A binder at this site on an archaeal PIN domain protein had to cover hydrophobic patches scattered among charged side chains, with glutamates on one flank and lysines on the other. Burying carbon is generally favorable, but every charged group stripped of water along the way needs a new partner.

The target sequence was: MTKLFYLDTSIWLDFLEDRNEPNMPKSDWAKKFIENIILYDDKIIISDVVINELIALGYSEYDLEEIFLGFDEIIIRKNSLKKQVGKAKDLSKKREVPLLDALHAVIARDNNALLITFDNHFKQLTDIVKTSTSKEFI

The starting binder, an antibody Fv, was: VH: QVQLVQSGAEVKKPGASVKVSCKASGYLFGFYYYEWVRQAPRQGLEWMGEIDADDGETRLNQKFKDRVTMTRDTSTSTVYMELSSLRSEDTAVYYCARGWALTYLDYWGQGTLVTVSS VL: DIVMTQTPLSLSVTPGQPASISCRSSQSLVDDYGNNYLYWYLHKPGQPPQLLIYEASNLASGVPDRFSGSGSGTDFTLKISRVEAEDVGVYYCMQDFDDEYTFGGGTKVEIK

The predicted pose of the binder on its target:
């Protein structure tokens, strides 16, 4: 059965910018994760939230077009809905997590996707969405 | 560099239809909602409707529901607004705008003047 | 249908002085989570509208911090702490609460 994943923006950055930490080769994990997605014909959700976070970090729309065109076969687009934004704002305030993290969680939940992240903020959202790391799928 | 490029000005007679185009970027086209807003001479801004570029679903202002059709063409990254049964009060500048969840109509096209006159 | 009422209709301001624009909705724009669906735009002649403030009080990217928004529910205010020549244009509030965008009637800001 095809598995459906949602990568938070940091996982994309690990891949795109070859980011690693001491004793945590996150870039290598992200690369192998994506290779396995392709190998097993699984799918990755990309939302408008991820796209616009990358734009805010300095990626041009042209850069993103070239990057994601290469992954078109495995990408499913899911734009956020107004009610999802409202829920995320509530979660962000009540759980004291960044708004965009809460929004990632709500979108992933509503699409039955496994959220891939290393961000500890999602430990406060375990009742909302299932999470894992890129390392656990290599 | 975000650009929304609209089709050129049009002159129409009452009872005709007009179809305005708005061309956006390629791959990112499906990640956005596209809105249509008009401004008649010496009037304020008026929202006409919205299209989700991914699935083509629309949300229309009830005022225009019977006369407006919004479509998109993913192969050309273009959205369209067609307004039928034109009247002189439909003379306006028609804008397309792009939005996503946390930014609300922050990129706009240059506008298309539609003049309805006999 | 939500009606959006702006006051004043026009405002003539000496350069460097503050300006204040009011927007009132016929129904509450706050959702069950406390979020306000109210936005401010500036429309300069010959240019498309520009987003200034989203969700009542959040400054849009690239907008100078002399702009600020406040209010909740039905009453909202846009303030310009020091009006500059580039601030001339028509200011619109807009609501996005009920699945239809509705703009206020606009407030024209001019320099004396």
């Amino acid at each position: 059965m095809t598995k459906l994943f949602y990568l938070d923006t940091s996982i994309w950055l690990d891949f795109l910018e070859d980011r690693n930490e001491p004793n945590m080769p996150k870039s290598d994990w992200a690369k192998k994760f994506i290779e396995n997605i392709i190998l097993y014909d699984d799918k990755i959700i990309i939302s408008d939230v991820v796209i616009n976070e990358l734009i805010a970090l300095g990626y041009s729309e042209y850069d993103l077009e070239e990057i994601f065109l290469g992954f078109d076969e495995i990408i499913i687009r899911k734009n956020s809905l107004k009610k999802q934004v409202g829920k995320a704002k509530d979660l962000s305030k009540k759980r004291e997590v960044p708004l965009l993290d809460a929004l990632h969680a709500v979108i992933a939940r509503d699409n039955n996707a496994l959220l891939i992240t290393f961000d500890n903020h999602f430990k406060q959202l375990t009742d909302i969405v299932k999470t894992s790391t890129s390392k656990e799928f290599i | 560099q975000v650009q929304l490029v609209q089709s050129g000005a049009e002159v129409k007679k009452p009872g005709a239809s007009v179809k305005v185009s708005c061309k956006a970027s390629g791959y990112l086209f499906g990640f956005y909602y596209y809105e249509w807003v008009r401004q008649a001479p010496r009037q304020g801004l008026e929202w006409m409707g919205e299209i989700d570029a991914d699935d083509g679903e629309t949300r229309l202002n009830q005022k225009f529901k019977d006369r407006v059709t919004m479509t998109r063409d993913t192969s050309t990254s273009t959205v369209y607004m067609e307004l039928s049964s034109l009247r002189s009060e439909d003379t306006a500048v028609y804008y397309c705008a792009r939005g996503w969840a946390l930014t609300y109509l922050d990129y706009w096209g240059q506008g298309t003047l539609v003049t309805v006159s006999s | 249908d939500i009606v959006m009422t702006q006051t004043p209709l026009s405002l003539s301001v000496t350069p460097g002085q503050p300006a204040s624009i009011s927007c009132r909705s016929s129904q509450s724009l706050v959702d069950d989570y406390g979020n306000n669906y109210l936005y401010w735009y500036l429309h300069k002649p010959g240019q498309p509208p520009q987003l200034l403030i989203y969700e009542a009080s959040n400054l849009a990217s690239g907008v100078p911090d002399r702009f600020s928004g406040s209010g909740s529910g039905t009453d909202f205010t846009l303030k310009i702490s020091r009006v500059e020549a580039e601030d001339v244009g028509v200011y619109y509030c807009m609501q996005d609460f009920d699945d239809e965008y509705t703009f206020g009637g606009g407030t024209k800001v001019e320099i004396k």

All structures and binding effects described here were predicted, not measured. Binder residues carry HC or LC for the heavy or light chain, and unprefixed residues belong to the target. Numbering runs sequentially along each chain, not by an antibody scheme.

In the starting model, HC Leu28 and HC Phe31 of CDR-H1 covered a patch around Ile51. From CDR-H3, HC Trp100 lay against Asp48, Val49 and Asn52, while HC Leu102 met Leu99, Leu100 and Leu103. The light chain faced Lys82 and Lys89. Each step was made from, and compared with, the baseline, meaning the best design up to that point.

The first step, LC N35D in CDR-L1, lowered predicted affinity. The asparagine had rested against Lys89, whereas the aspartate formed salt bridges with both Lys89 and Lys93. Exposed ion pairs often fail to repay the cost of shedding water, which may have applied here. Some heavy-chain packing was also lost, including HC Tyr32 against Asn52.

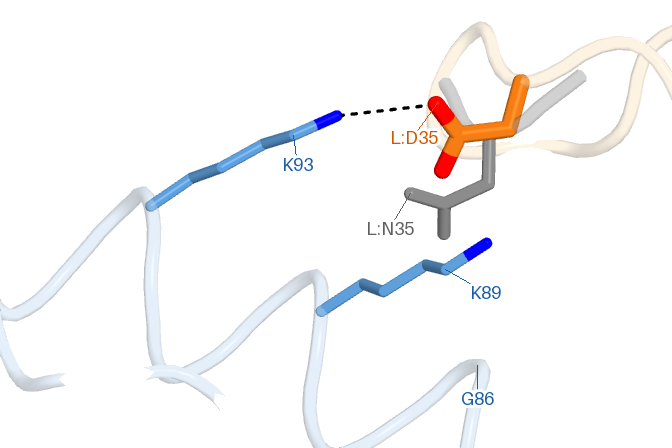
LC N35D is shown near Gly86, Lys89 and Lys93, with the old side chain gray, the new one orange and target residues blue. Dashes in these pictures mark polar contacts in a single prediction; only those that persist from model to model count as bonds in the text.

With HC L28K, HC R98K and LC E55Y together, predicted affinity fell steeply. HC Leu28 had nestled among Ile51, Glu61 and Leu64, framework HC Arg98 had paired with Glu61, and LC Glu55 of CDR-L2 had paired with Lys89. The mutant could not be placed reliably on the target. Putting a charge on a largely hydrophobic patch while altering salt-bridge partners was plausibly costly, but no single mutation could be blamed.

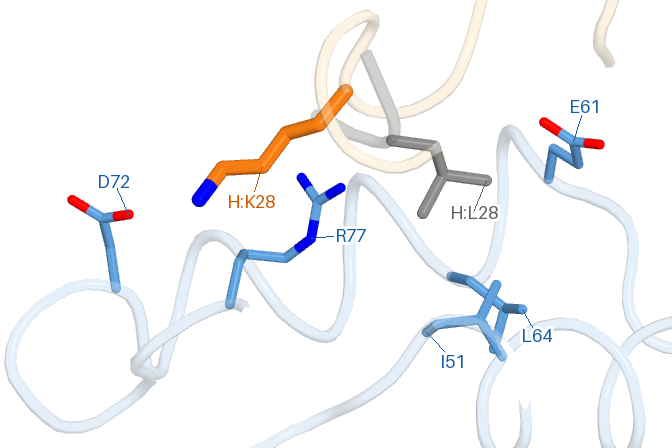
HC L28K is shown with Ile51, Glu61, Leu64, Asp72 and Arg77.

HC D54N, in CDR-H2, raised predicted affinity and became the baseline. The aspartate's salt bridge with Arg77 gave way to an asparagine that lay against that residue and hydrogen-bonded to its backbone. Nearby, HC Asp52 gained a hydrogen bond to Asn79, although HC Trp100 lost its bond to Asn52. An amide can donate hydrogen bonds and is cheaper to bury than a carboxylate, which probably suited this strand of the target.

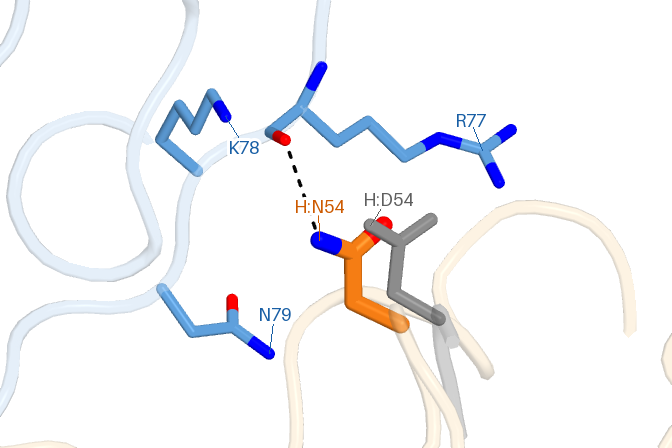
HC D54N is shown beside Arg77, Lys78 and Asn79.

The next step combined HC G30L, LC D32E and LC F97L, and predicted affinity rose, so all three were carried forward. In CDR-H1, HC Leu30 kept the glycine's backbone hydrogen bond to Asn79 and added packing against Arg77, whose long side chain offers carbon surface as well as charge. Neither light-chain position, in CDR-L1 or CDR-L3, held a steady target contact before or after. HC Leu30 was the likeliest contributor, but it was never tested alone.

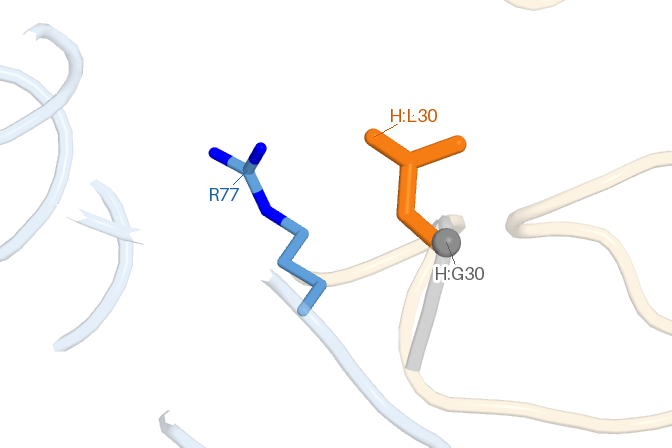
HC G30L is shown next to Arg77.

HC N54D restored the original aspartate, and predicted affinity fell sharply. The packing and backbone hydrogen bond at Arg77 vanished, and the earlier salt bridge did not return: the carboxylate only grazed Arg77 and Asn79. Asparagine was thus favored in both backgrounds. The larger effect here might mean that HC Leu30, now against Arg77, left the aspartate without a partner.

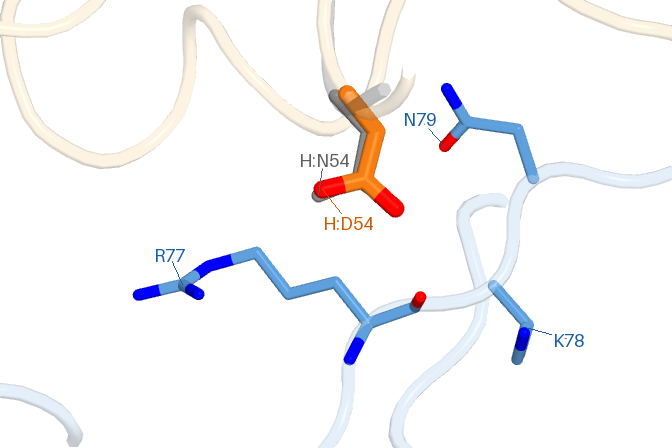
HC N54D is shown beside Arg77, Lys78 and Asn79.

In CDR-H3, HC A101F brought a fall in predicted affinity. The alanine had only brushed Asp48, Ser80 and Val85, while the phenylalanine pressed against Val85, Leu100 and Leu103. However, neighboring HC Leu102 lost Leu99 and Leu103. The ring seemed to compete for a surface that the loop already covered.

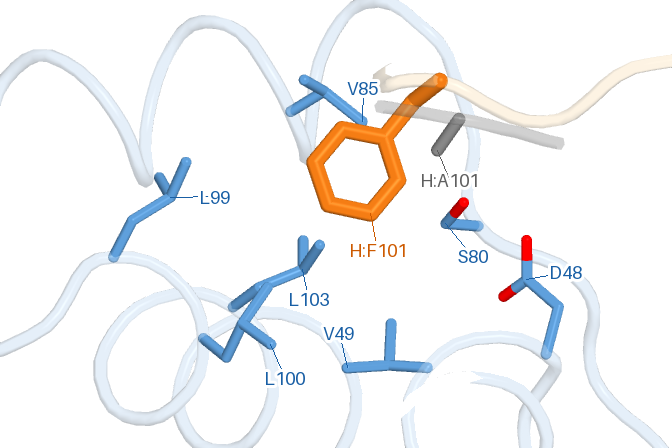
HC A101F is shown among Asp48, Val49, Ser80, Val85, Leu99, Leu100 and Leu103.

After LC D96V in CDR-L3, predicted affinity fell. The aspartate had made a backbone hydrogen bond with Lys82, which the valine scarcely reached, and LC Asp98 lost its own bond to that lysine. New packing on Lys82 by HC Tyr104 and LC Asp99 apparently did not compensate. A branched hydrophobic residue may have unsettled an acidic loop well matched to a positive charge.

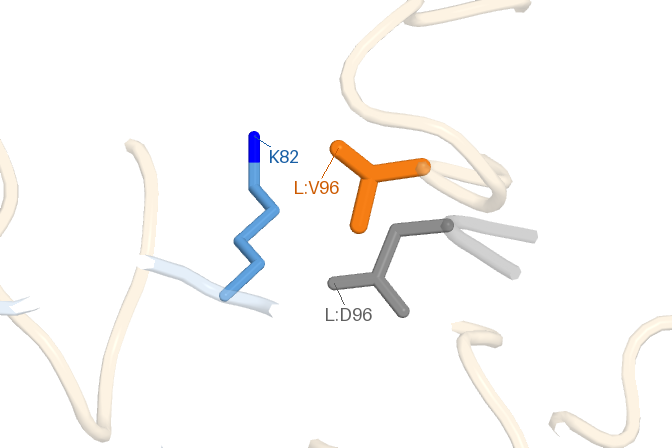
LC D96V is shown with Lys82.

LC N35S shortened the CDR-L1 side chain facing Lys89 and lowered predicted affinity. The serine made no lasting target contact, although LC Tyr33 and LC Tyr37 picked up interactions with that lysine. Across the interface, HC Leu102 lost its packing on the whole leucine cluster, so the cost may not have been purely local.

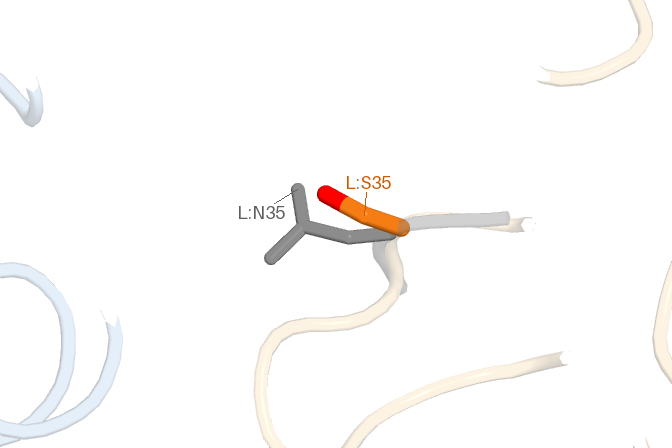
LC N35S is shown with the old binder laid onto the new pose and no target residue close enough to draw.

When HC Y104D was tried in CDR-H3, predicted affinity fell. Neither residue engaged the target steadily, and the contacts did not explain the result. The tyrosine might have supported the loop from within the antibody.

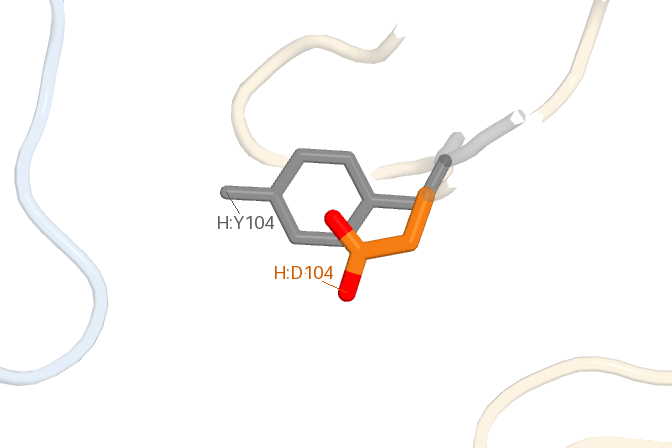
HC Y104D is shown with no target residue near enough to draw.

Combining HC A101F with LC V30L and LC N35T lowered predicted affinity. The ring reached Val49, Val85, Leu100 and Leu103, but HC Leu102 again let go of Leu99 and Leu103. LC Thr35 only skimmed Lys89, and LC position 30 in CDR-L1 had no steady target contact in either form. Either loss of packing could have contributed.

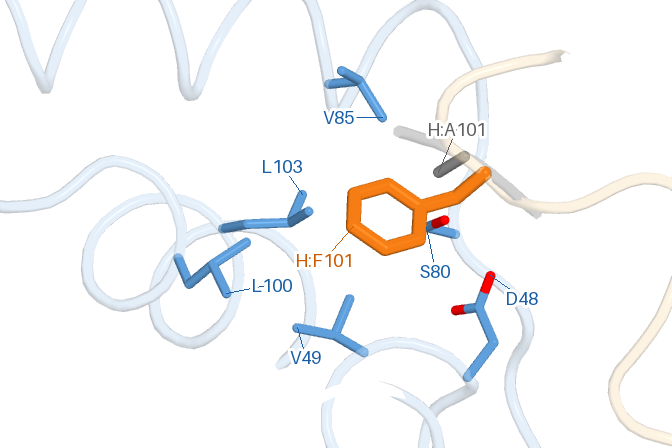
HC A101F is shown with Asp48, Val49, Ser80, Val85, Leu100 and Leu103.

HC A101F and LC V30L were then joined by LC E100P in CDR-L3, and predicted affinity fell. Neither light-chain site engaged the target before or after. The phenylalanine spread over Asp48, Val49, Asn52, Leu100 and Leu103, while HC Trp100 lost Asp48, HC Leu102 lost Leu100, and HC Tyr32 lost its hydrogen bond to Asn52. The ring again appeared to displace its neighbors, though an effect of the light-chain mutations could not be excluded.

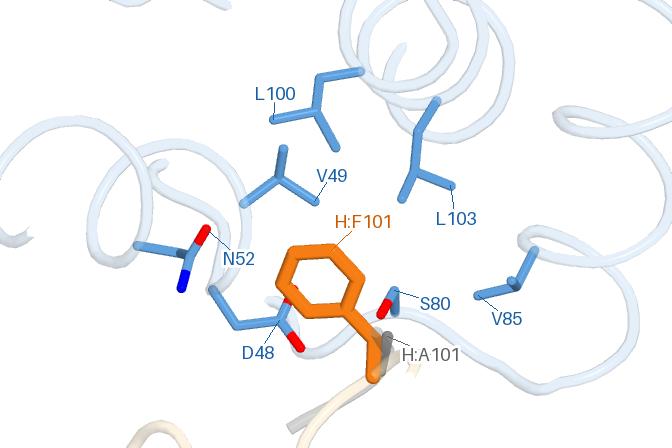
HC A101F is shown amid Asp48, Val49, Asn52, Ser80, Val85, Leu100 and Leu103.

On its own, LC N35T reduced predicted affinity. The threonine made only glancing contact with Lys89, while HC Leu102 lost Leu103 and LC Asp96 lost its backbone bond to Lys82. Aspartate, serine and threonine had now all fared worse than asparagine, suggesting that both its reach and its neutral amide mattered.

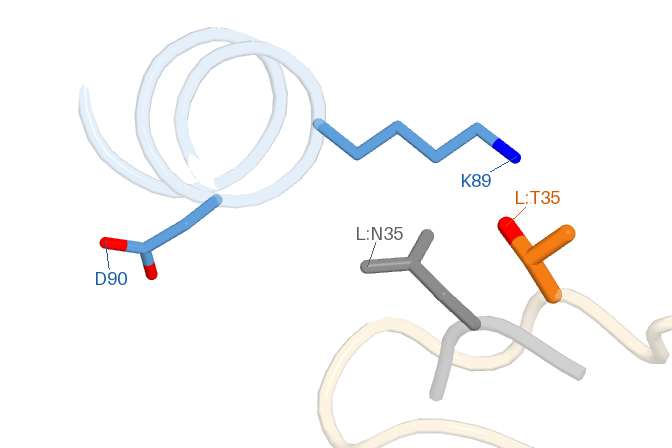
LC N35T is shown near Lys89 and Asp90.

At the base of CDR-H3, HC D106A led to a fall in predicted affinity. Neither side chain held a steady target contact, yet HC Leu102 lost Leu100 and Leu103, and CDR-H1 rearranged its contacts, gaining hydrogen bonds to Glu65 and Arg77. The aspartate may have acted indirectly by setting the shape of CDR-H3.

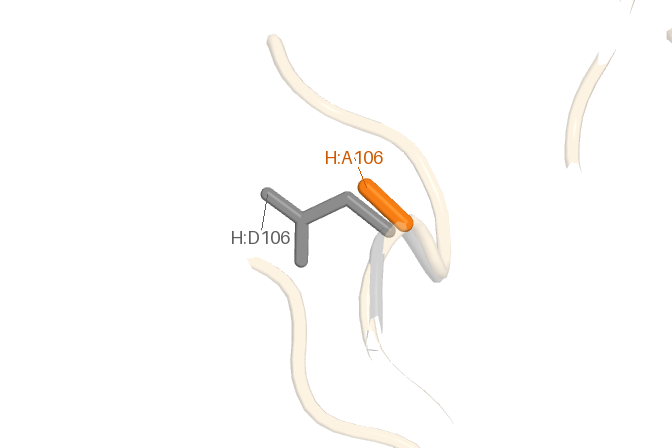
HC D106A is shown with no target residue within drawing distance.

Another step introduced HC Y33W, LC G34Y and LC Y101H, and predicted affinity fell. HC Tyr33 in CDR-H1 had leaned on Asn79 and hydrogen-bonded to the Ser80 backbone, whereas the bulkier tryptophan, lacking a hydroxyl, hardly met Ser80. In CDR-L1, LC Tyr34 lost the glycine's faint contact with Lys93. In CDR-L3, LC His101 formed a hydrogen bond to Lys82, which the tyrosine had only brushed, but LC Asp96 and LC Asp98 lost theirs. The lost bonds offered a plausible explanation without singling out one mutation.

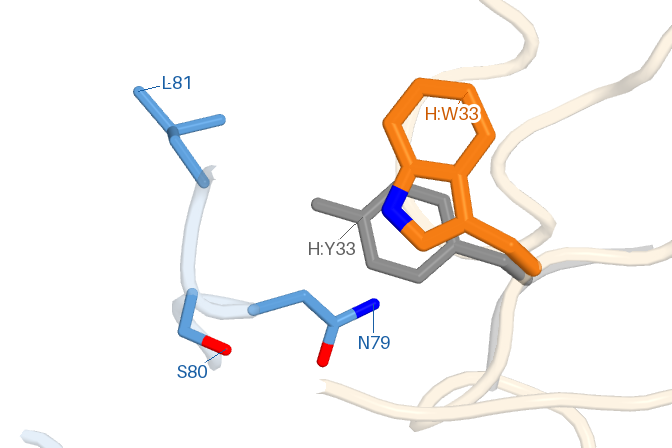
HC Y33W is shown alongside Asn79, Ser80 and Leu81.

HC A101L placed an aliphatic side chain where the ring had been tried, and predicted affinity fell. The leucine made firmer contact with Val85 than alanine had, and HC Trp100 gained a hydrogen bond to Asp48, but HC Leu102 came off Leu99, Leu100 and Leu103. Every enlargement of HC Ala101 had cost its neighbor some packing, pointing to size as the likely problem.

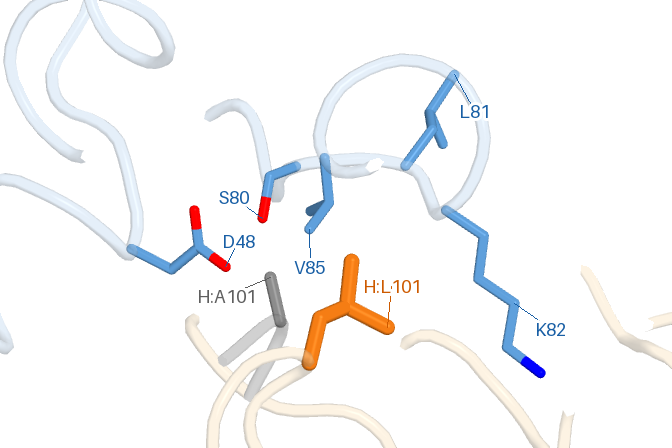
HC A101L is shown with Asp48, Ser80, Leu81, Lys82 and Val85.

LC S57F, in CDR-L2, left predicted affinity essentially unchanged and was not kept. Neither residue had a steady partner on the target. HC Tyr27 lost Glu61 and HC Leu102 lost Leu103 at no evident cost, a caution against explaining any outcome by one lost contact.

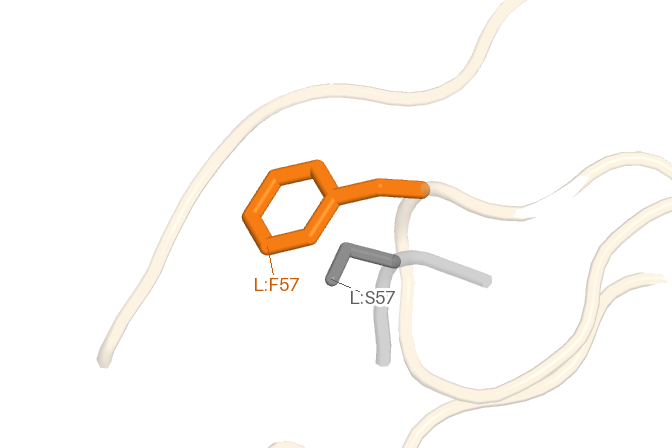
LC S57F is shown with no target residue close enough to include.

The best design overall carried HC G30L, HC D54N, LC D32E and LC F97L. Its predicted affinity was far above that of the start, and its interface was modelled with moderate confidence.

Its sequence was: VH: QVQLVQSGAEVKKPGASVKVSCKASGYLFLFYYYEWVRQAPRQGLEWMGEIDANDGETRLNQKFKDRVTMTRDTSTSTVYMELSSLRSEDTAVYYCARGWALTYLDYWGQGTLVTVSS VL: DIVMTQTPLSLSVTPGQPASISCRSSQSLVDEYGNNYLYWYLHKPGQPPQLLIYEASNLASGVPDRFSGSGSGTDFTLKISRVEAEDVGVYYCMQDLDDEYTFGGGTKVEIK

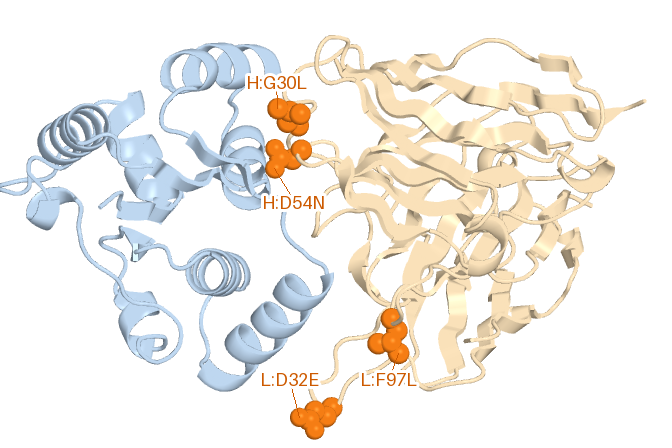
The whole final complex is shown with the target pale blue, the binder pale orange and the side chains that differ from the start as orange spheres.

For this target, the predictions favored neutral side chains along the stretch from Arg77 to Ser80. The firmest evidence was for an amide at HC Asn54, bonding to the target backbone. Support for hydrophobic HC Leu30 and hydroxyl-bearing HC Tyr33 came only from combined mutations. Much of the modelled packing rested on HC Leu28 and HC Phe31 around Ile51, HC Trp100 at Asp48 and Asn52, and HC Leu102 on the leucine cluster, with small HC Ala101 leaving room. The charged flanks were met by HC Arg98 at Glu61, by LC Glu55 and neutral LC Asn35 at Lys89, and by backbone hydrogen bonds from LC Asp96 and LC Asp98 at Lys82.

The predictions disfavored turning either asparagine into aspartate in pursuit of a salt bridge, replacing LC Asn35 with serine or threonine, enlarging HC Ala101, and putting valine in place of LC Asp96. They also favored keeping HC Tyr104 and HC Asp106, whose replacement lowered predicted affinity even though neither steadily touched the target.